Q: A histidine on a strand, in the company of lysines and an arginine, marks this site on UPF0235 protein UV02_C0005G0003 from Candidatus Kuenenbacteria. The binder is an 89-residue helical miniprotein.

Target: MIIKAKVTPKAKVNKVTQLDDTHFEIHTMAAPDKGKANDAMIKLLAKHLGLSPSSFNIIKGATSRHKLVRIK

Starting binder: GIKKLLKKIKKVLKKLEPESELQEFAMELAKDLIKDIEDEEDDMSKDELKVLVDIIVEAIESYIKKAPETEDIKELRKLAKELRKEANQ

Modelled complex:
């Protein structure tokens, strides 16, 4: 299953908004550096979905604002 | 081929007016991925291209699911089917 996450770094709060089964908008306080924002996104998604962070695999090659994430 | 289909899809998407947050997200995602493919065509592996094409088609299907069946939506549905076929060859 592949989910689509729109990530906004350096936000005032950490927030997940689920728009449908596979589309998520994520605000994170983390810096825009791709490694840091990616780690923050995974932790927020894992908490929201009740899954382990190890269940998520980021598929690279998308735009910087849209991340594609595979769930095992 | 795939690039010709992506150009046609991009033209149809430019005519559409999204009416929900999900439709806006799906349209933006599809347009962004089409741009990535156009910008990186020679550096992208066949497997990477297939993954991105699948996601573009899924975004289009999400858009269409809640849209009235206009002529533009019929064309977009047809193009998405053809794109998926082409990527699987």
């Amino acid at each position: 299953m592949i989910i689509k996450a729109k990530v906004t770094p350096k936000a005032k709060v950490n927030k997940v908004t689920q728009l449908d089964d596979t589309h998520f908008e994520i605000h994170t306080m983390a810096a825009p550096d791709k490694g840091k924002a990616n780690d923050a996104m995974i932790k927020l998604l894992a908490k929201h979905l009740g899954l382990s962070p190890s269940s998520f695999n980021i598929i690279k090659g998308a735009t910087s604002r849209h991340k594609l994430v595979r769930i095992k | 081929g795939i690039k010709k289909l992506l150009k046609k899809i991009k033209k149809v998407l430019k005519k559409l007016e999204p009416e929900s947050e999900l439709q806006e997200f799906a349209m933006e995602l599809a347009k962004d991925l089409i741009k990535d493919i156009e910008d990186e065509e020679d550096d992208m592996s066949k497997d990477e291209l297939k993954v991105l094409v699948d996601i573009i088609v899924e975004a289009i299907e999400s858009y269409i699911k809640k849209a009235p069946e206009t002529e533009d939506i019929k064309e977009l549905r047809k193009l998405a089917k053809e794109l998926r076929k082409e990527a699987n060859q």

How do they meet?

A: Every structure and outcome here is a computed prediction, untested by experiment. The binder's second and third helices lie across the target's strands, near that histidine, His66. Mutations are always in the binder, and each round builds on the running best.

Q: Do E21R, L29R and D32N strengthen the binder's hold?

A: No, predicted binding gets much weaker. All lie in helix 2, where Glu21 grazes target Leu19, Leu29 rests on target Lys4 and His66, and Asp32 pairs with target Arg65 and hydrogen-bonds to His66. No reliable pose remains. Adding positive charge and removing acids plausibly suits this basic surface poorly.

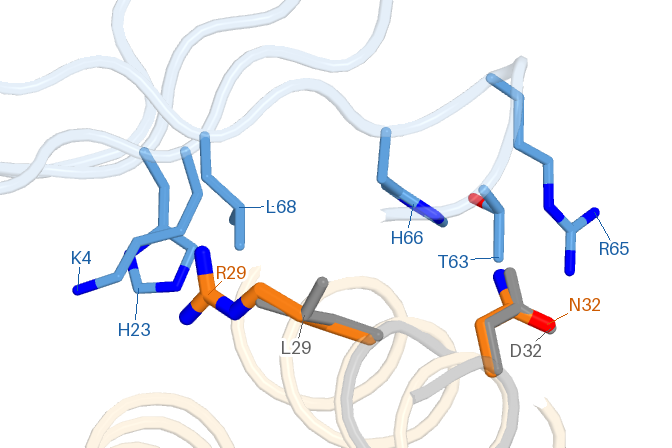
L29R and D32N near target Lys4, Arg65 and His66, with old side chains gray, new ones orange and target residues blue. Each close-up shows one of several predicted models, with close polar atoms joined by dashes; only those that persist from model to model count as bonds in the text.

Q: How do L22S, F25Y and L33F affect recognition?

A: Predicted recognition suffers badly. In helix 2, Leu22 lies against target Asp20 and His23, while Phe25 nestles among target Lys4, Ala5, Lys6, Leu19, His23, Phe24 and His66. Leu33 has no steady contact. Serine gives up nonpolar surface and tyrosine's hydroxyl may not fit, but the variant's placement is too uncertain to tell.

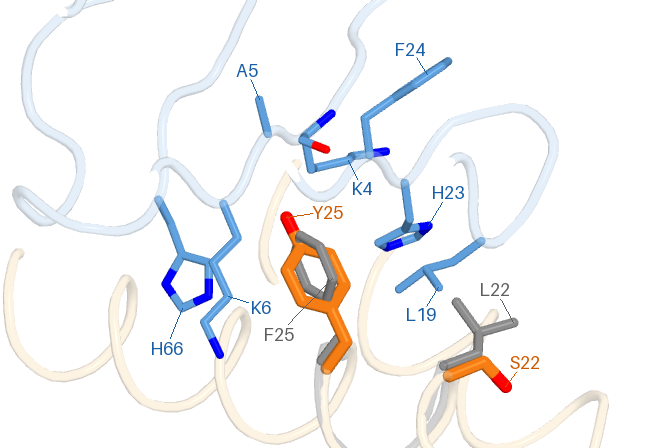
F25Y and L22S with target Lys4, Lys6, Leu19, His23 and His66.

Q: Briefly: E28L, L29E, V51P and binding?

A: They impair it severely in the prediction. Glu28 in helix 2 can no longer form its salt bridge to target Lys6, and the nonpolar Leu29 becomes charged. Val51 only brushes target Ile59, but proline there could disrupt helix 3.

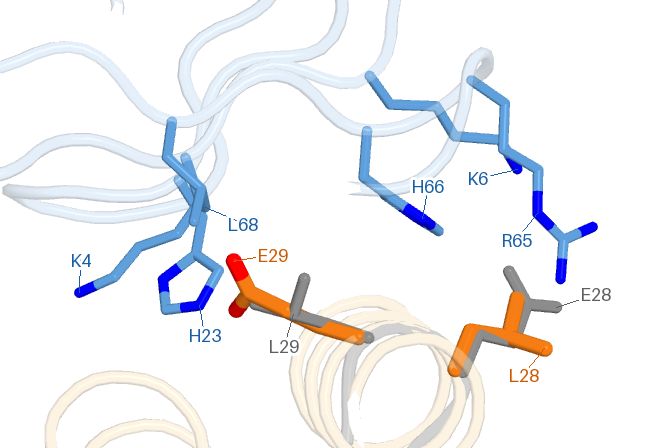
L29E and E28L with target Lys4, Lys6 and His66.

Q: Does the L22Y, L33F, D36V variant bind less or more avidly than the running best?

A: Far less avidly, by prediction. Of these helix 2 positions, only Leu22 has steady contacts, with target Asp20 and His23. Tyrosine may be too bulky there, though the other mutations could also contribute.

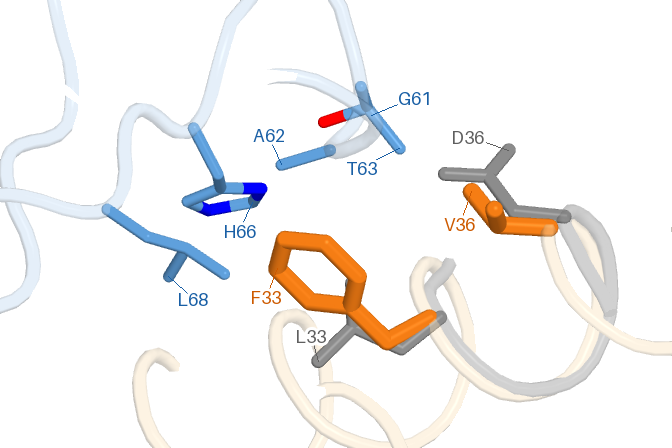
D36V and L33F near target Thr63, His66 and Leu68.

Q: Do D32T and L52A tighten the hold?

A: No, modelled binding weakens greatly. Threonine cannot reproduce Asp32's salt bridge to target Arg65, and alanine shortens Leu52, a helix 3 residue just reaching target Leu68. Either loss might explain why no dependable pose emerges.

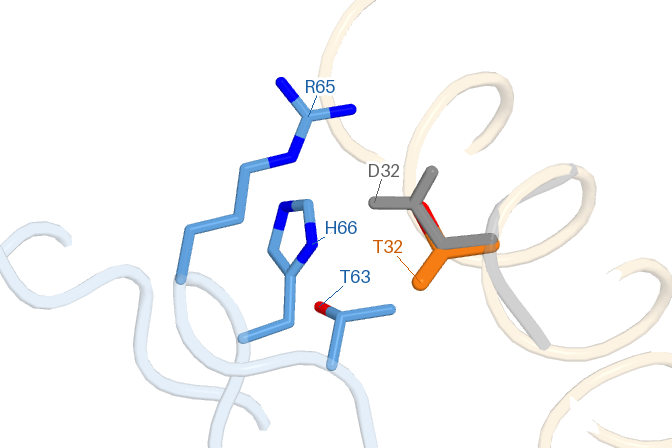
D32T beside target Thr63, Arg65 and His66.

Q: What do E21P and I55V do for recognition?

A: Predicted recognition improves, and both are kept. Pro21 still grazes target Leu19 and now also target Glu25. In helix 3, Val55 sits on target Ile2, Lys4 and Leu68, as isoleucine did, and Ser62 gains a hydrogen bond to target Asp20. Proline may steady the start of helix 2, or valine may allow closer seating; their shares cannot be separated.

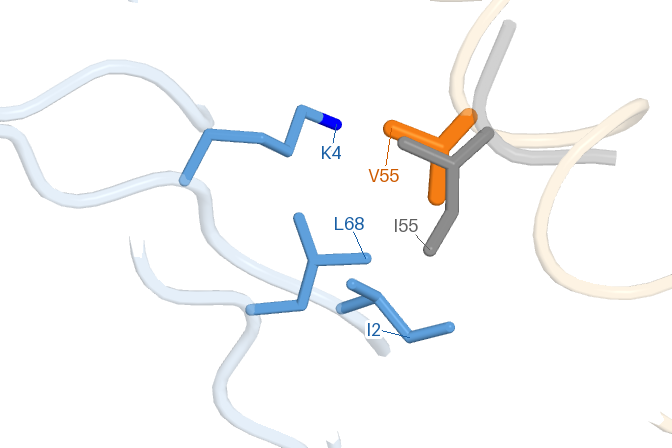
I55V against target Ile2, Lys4 and Leu68.

Q: L22F and E28R, and binding?

A: They sharply impair predicted binding. Leu22 now fits against target Leu19, Asp20 and His23, where a ring could be crowded. Glu28 pairs with target Lys6 and leans on target Arg65, so arginine would put like charges together.

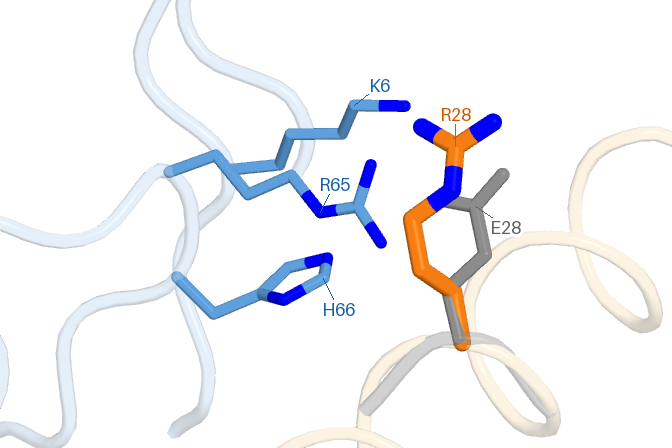
E28R near target Lys6, Arg65 and His66.

Q: Is the L22R, L29A variant less or more avid than the running best?

A: It is expected to be much less avid. Arginine brings a long, charged chain to Leu22's spot, while alanine probably cannot reach target Lys4 and His66 as Leu29 does. No convincing complex is found.

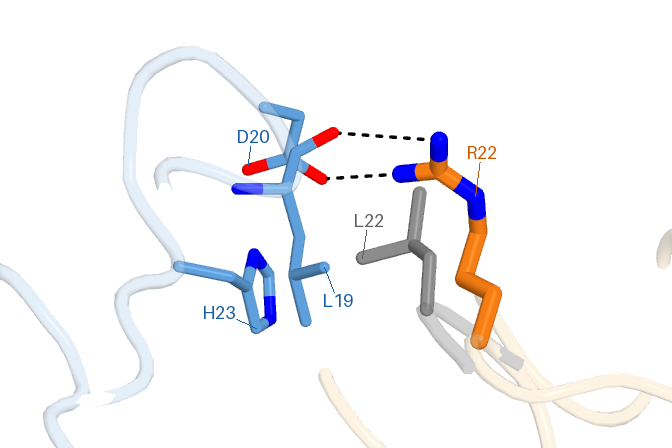
L22R with target Leu19, Asp20 and His23.

Q: Do P21L, D32L and E48N strengthen binding?

A: No, computed binding falls steeply. Leucine at 32 can make neither the salt bridge to target Arg65 nor the side-chain hydrogen bond to target His66. That is a plausible cause, but the lightly touching Pro21 goes too, as does Glu48, which has no steady contact from helix 3.

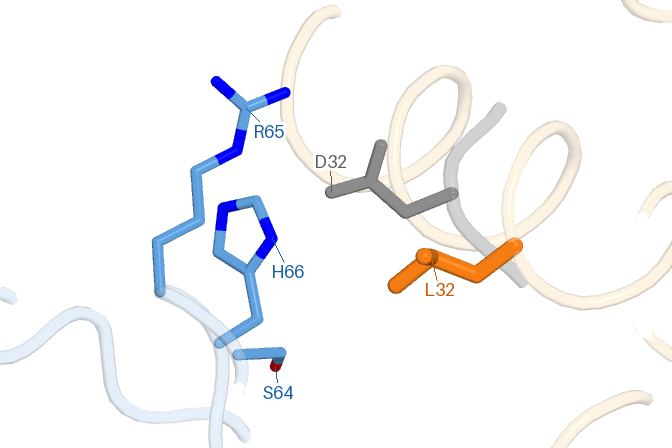
D32L beside target Ser64, Arg65 and His66.

Q: Help me understand the effect of F25L, A59G and S62R on recognition.

A: It suffers heavily in the prediction. Leucine lacks the broad ring that Phe25 lays between target Lys4, Lys6, Leu19, His23 and His66. In helix 3, glycine may loosen the backbone where Ala59 skims target His23, and arginine displaces Ser62, the partner of target Asp20.

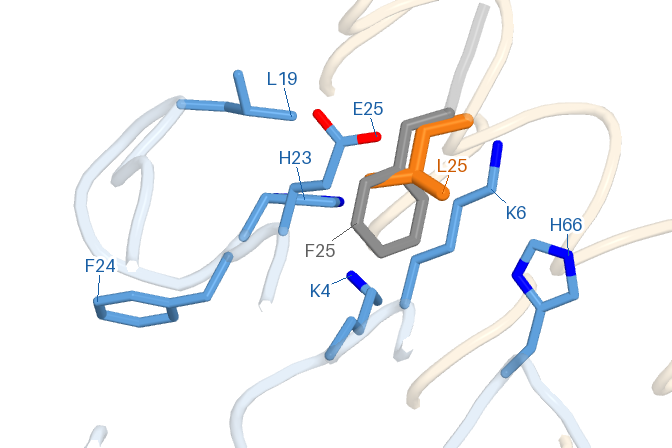
F25L among target Lys4, Lys6, Leu19, His23 and His66.

Q: Briefly: D32E and binding?

A: It improves predicted binding and joins the running best. Glu32 keeps the hydrogen bond to target His66 and trades the Arg65 salt bridge for a hydrogen bond to target Ser64. Val55 also loses touch with target Ile2. The longer acid presumably reaches this loop more comfortably, and that particular salt bridge appears dispensable.

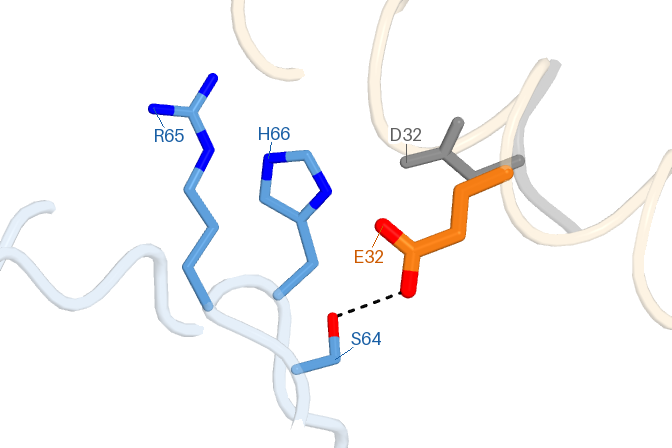
D32E with target Ser64, Arg65 and His66.

Q: Does the E58D, K81M variant bind less or more avidly than the running best?

A: More avidly, as modelled, so both carry forward. In helix 3, Asp58 preserves the salt bridge to target Lys4 and adds a hydrogen bond to target Thr22. The shorter acid seems well placed to serve both. Position 81, in helix 4, has no steady contact before or after, though an indirect contribution remains possible.

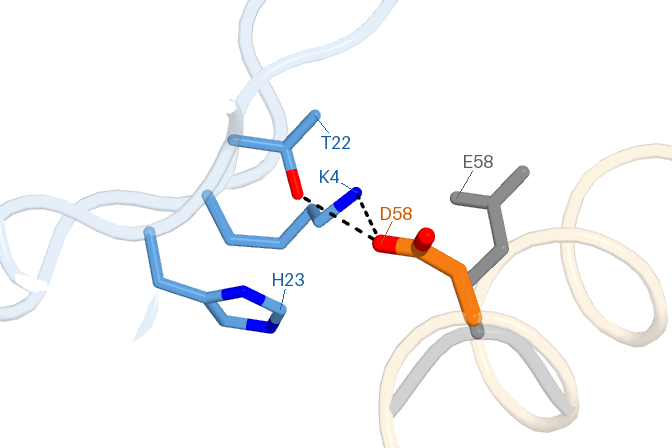
E58D with target Lys4, Thr22 and His23.

Q: Does E17T strengthen the hold?

A: No, predicted binding stays roughly where it was, and the mutation is not kept. Neither side chain at this loop position steadily engages the target.

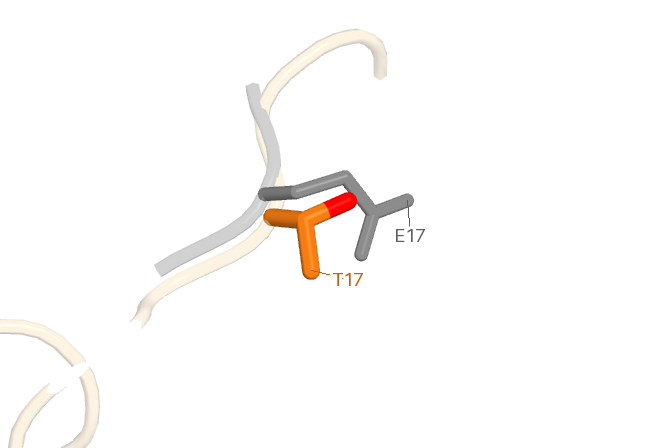
E17T, with no target residue close enough to draw.

Q: How does recognition respond to E28K and A59F?

A: Predicted recognition suffers greatly. Glu28 at this stage forms salt bridges with target Lys6 and Arg65 and a hydrogen bond with His66. Lysine would probably be repelled there, while phenylalanine may not fit where Ala59 skims target His23.

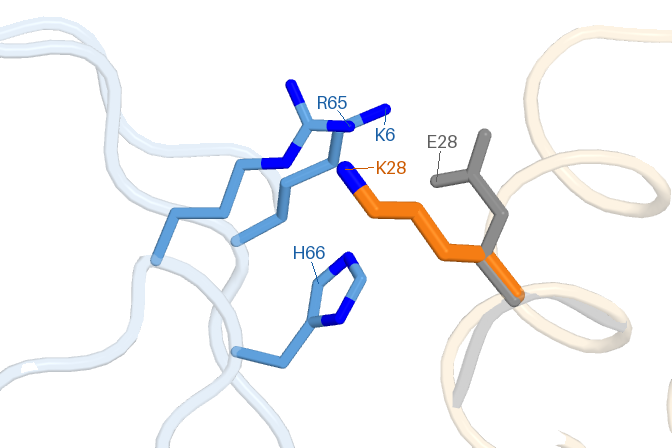
E28K near target Lys6, Arg65 and His66.

Q: D47E and binding?

A: Essentially no predicted effect, so Asp47 stays. This helix 3 position keeps its charge and makes no lasting target contact with either acid.

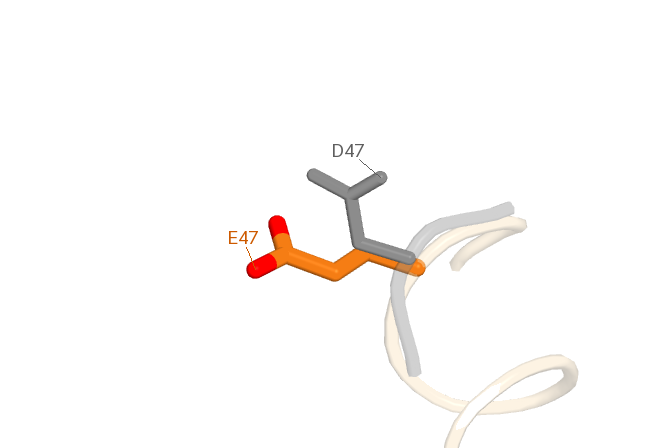
D47E, with no target residue nearby.

Q: Is the E61N, I64S, Q89N variant less or more avid than the running best?

A: More avid in the prediction, and all three are retained. Positions 61 and 64 lie in helix 3 and position 89 at the chain's end. None steadily touches the target before or after, so the contacts do not explain the gain.

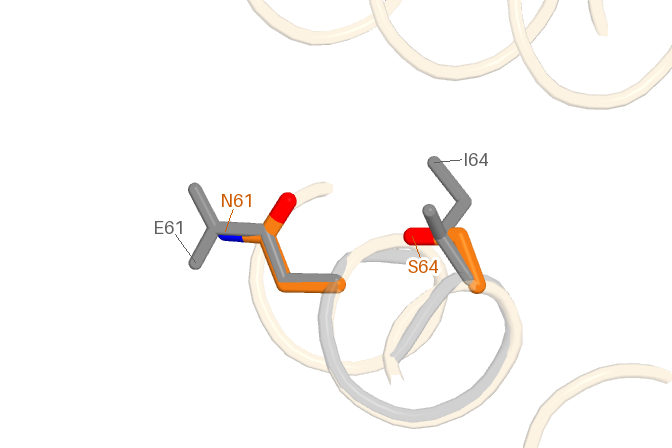
E61N and I64S, with no target residue close enough to show.

Q: Do L52Q and S62E make the binder hold on better?

A: No, its predicted hold is far weaker. Leu52 now lies against target Lys60, and glutamine makes that contact more polar. Glutamate at 62 would face target Asp20 with a like charge instead of serine's hydrogen bond. Both could matter.

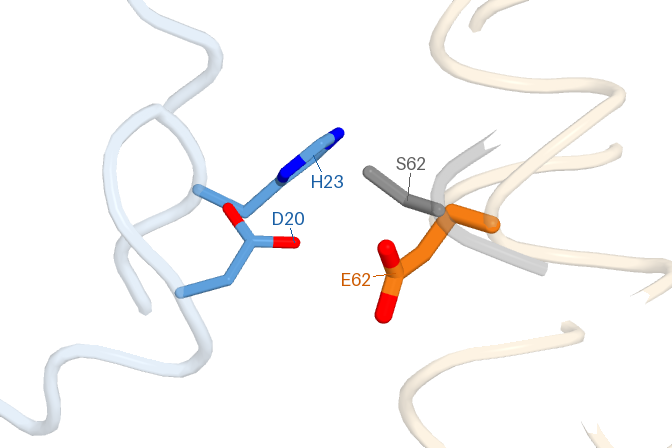
S62E beside target Asp20 and His23.

Q: What is the effect of E28L alone on recognition?

A: Predicted recognition deteriorates drastically, leaving no trustworthy pose. Leucine can replace neither Glu28's salt bridge to target Lys6 nor its hydrogen bond to target His66. Here the loss traces to one position, which suggests that the acid also mattered when it was replaced alongside other residues.

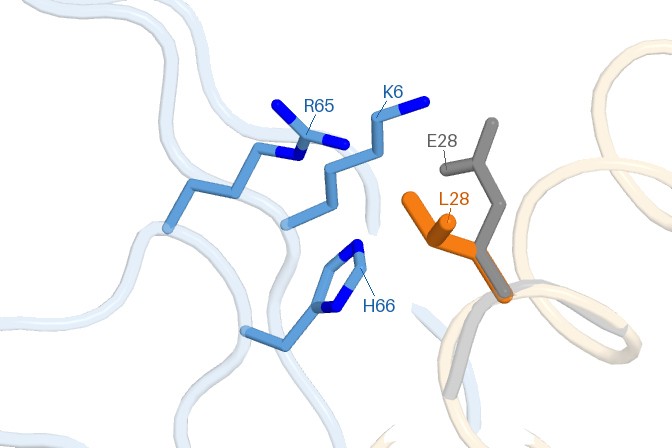
E28L with target Lys6, Arg65 and His66.

Q: Briefly: E32K, D58E, S62N and binding?

A: They strongly impair modelled binding. Lysine replaces the acid bonded to target Ser64 and His66, bringing positive charge near target Arg65. Glu58 restores a residue that lacked the bond to target Thr22, and asparagine may disturb Ser62's link to target Asp20. The charge reversal is a likely suspect, but it is not isolated.

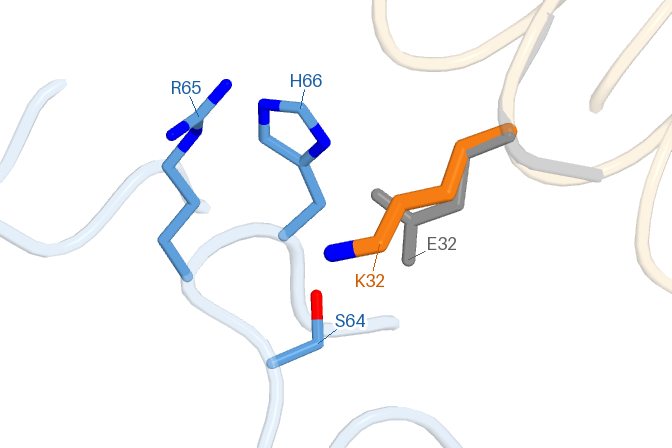
E32K near target Ser64, Arg65 and His66.

Q: Which design comes out best overall?

A: The one carrying E21P, D32E, I55V, E58D, E61N, S62 unchanged, I64S, K81M and Q89N. Its predicted binding is far better than the starting design's, and its modelled interface is confident.

Final binder: GIKKLLKKIKKVLKKLEPESPLQEFAMELAKELIKDIEDEEDDMSKDELKVLVDVIVDAINSYSKKAPETEDIKELRKLAMELRKEANN

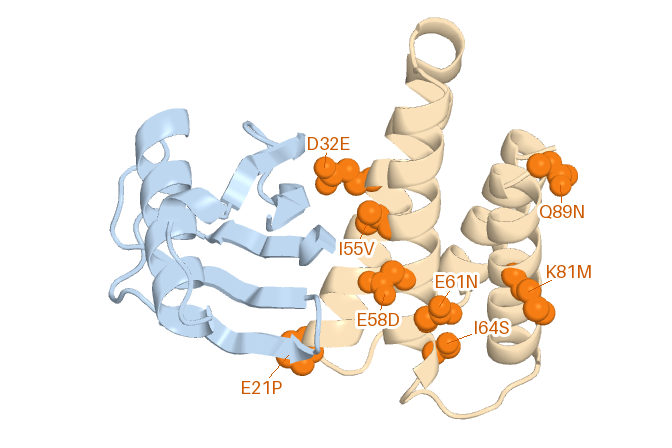
The final complex, with the target pale blue, the binder pale orange and side chains that differ from the start as orange spheres.

Q: What does this target want from a binder?

A: The predictions favor a nonpolar center bordered by well-placed acids. On the binder, Phe25 supplies the central ring, flanked by Leu22 against target Leu19, Asp20 and His23, and by Leu29 against target Lys4. Val55 covers target Lys4 and Leu68. Leu33 and Leu52 rest on target Lys60, which also pairs with the binder's Asp36.

Among the acids, the clearest cases are Glu28, facing target Lys6 and His66, and glutamate rather than aspartate at 32, reaching target Ser64 and His66. The best design also has Asp58 linking target Lys4 and Thr22, and a small hydrogen-bonding Ser62 at target Asp20.

The predictions argue against losing the acid at 28. More tentatively, since these mutations come in groups, they disfavor neutral or positive residues at 32, replacing the side chains at 22, 25, 29 or 52, and bulky or charged residues at 62.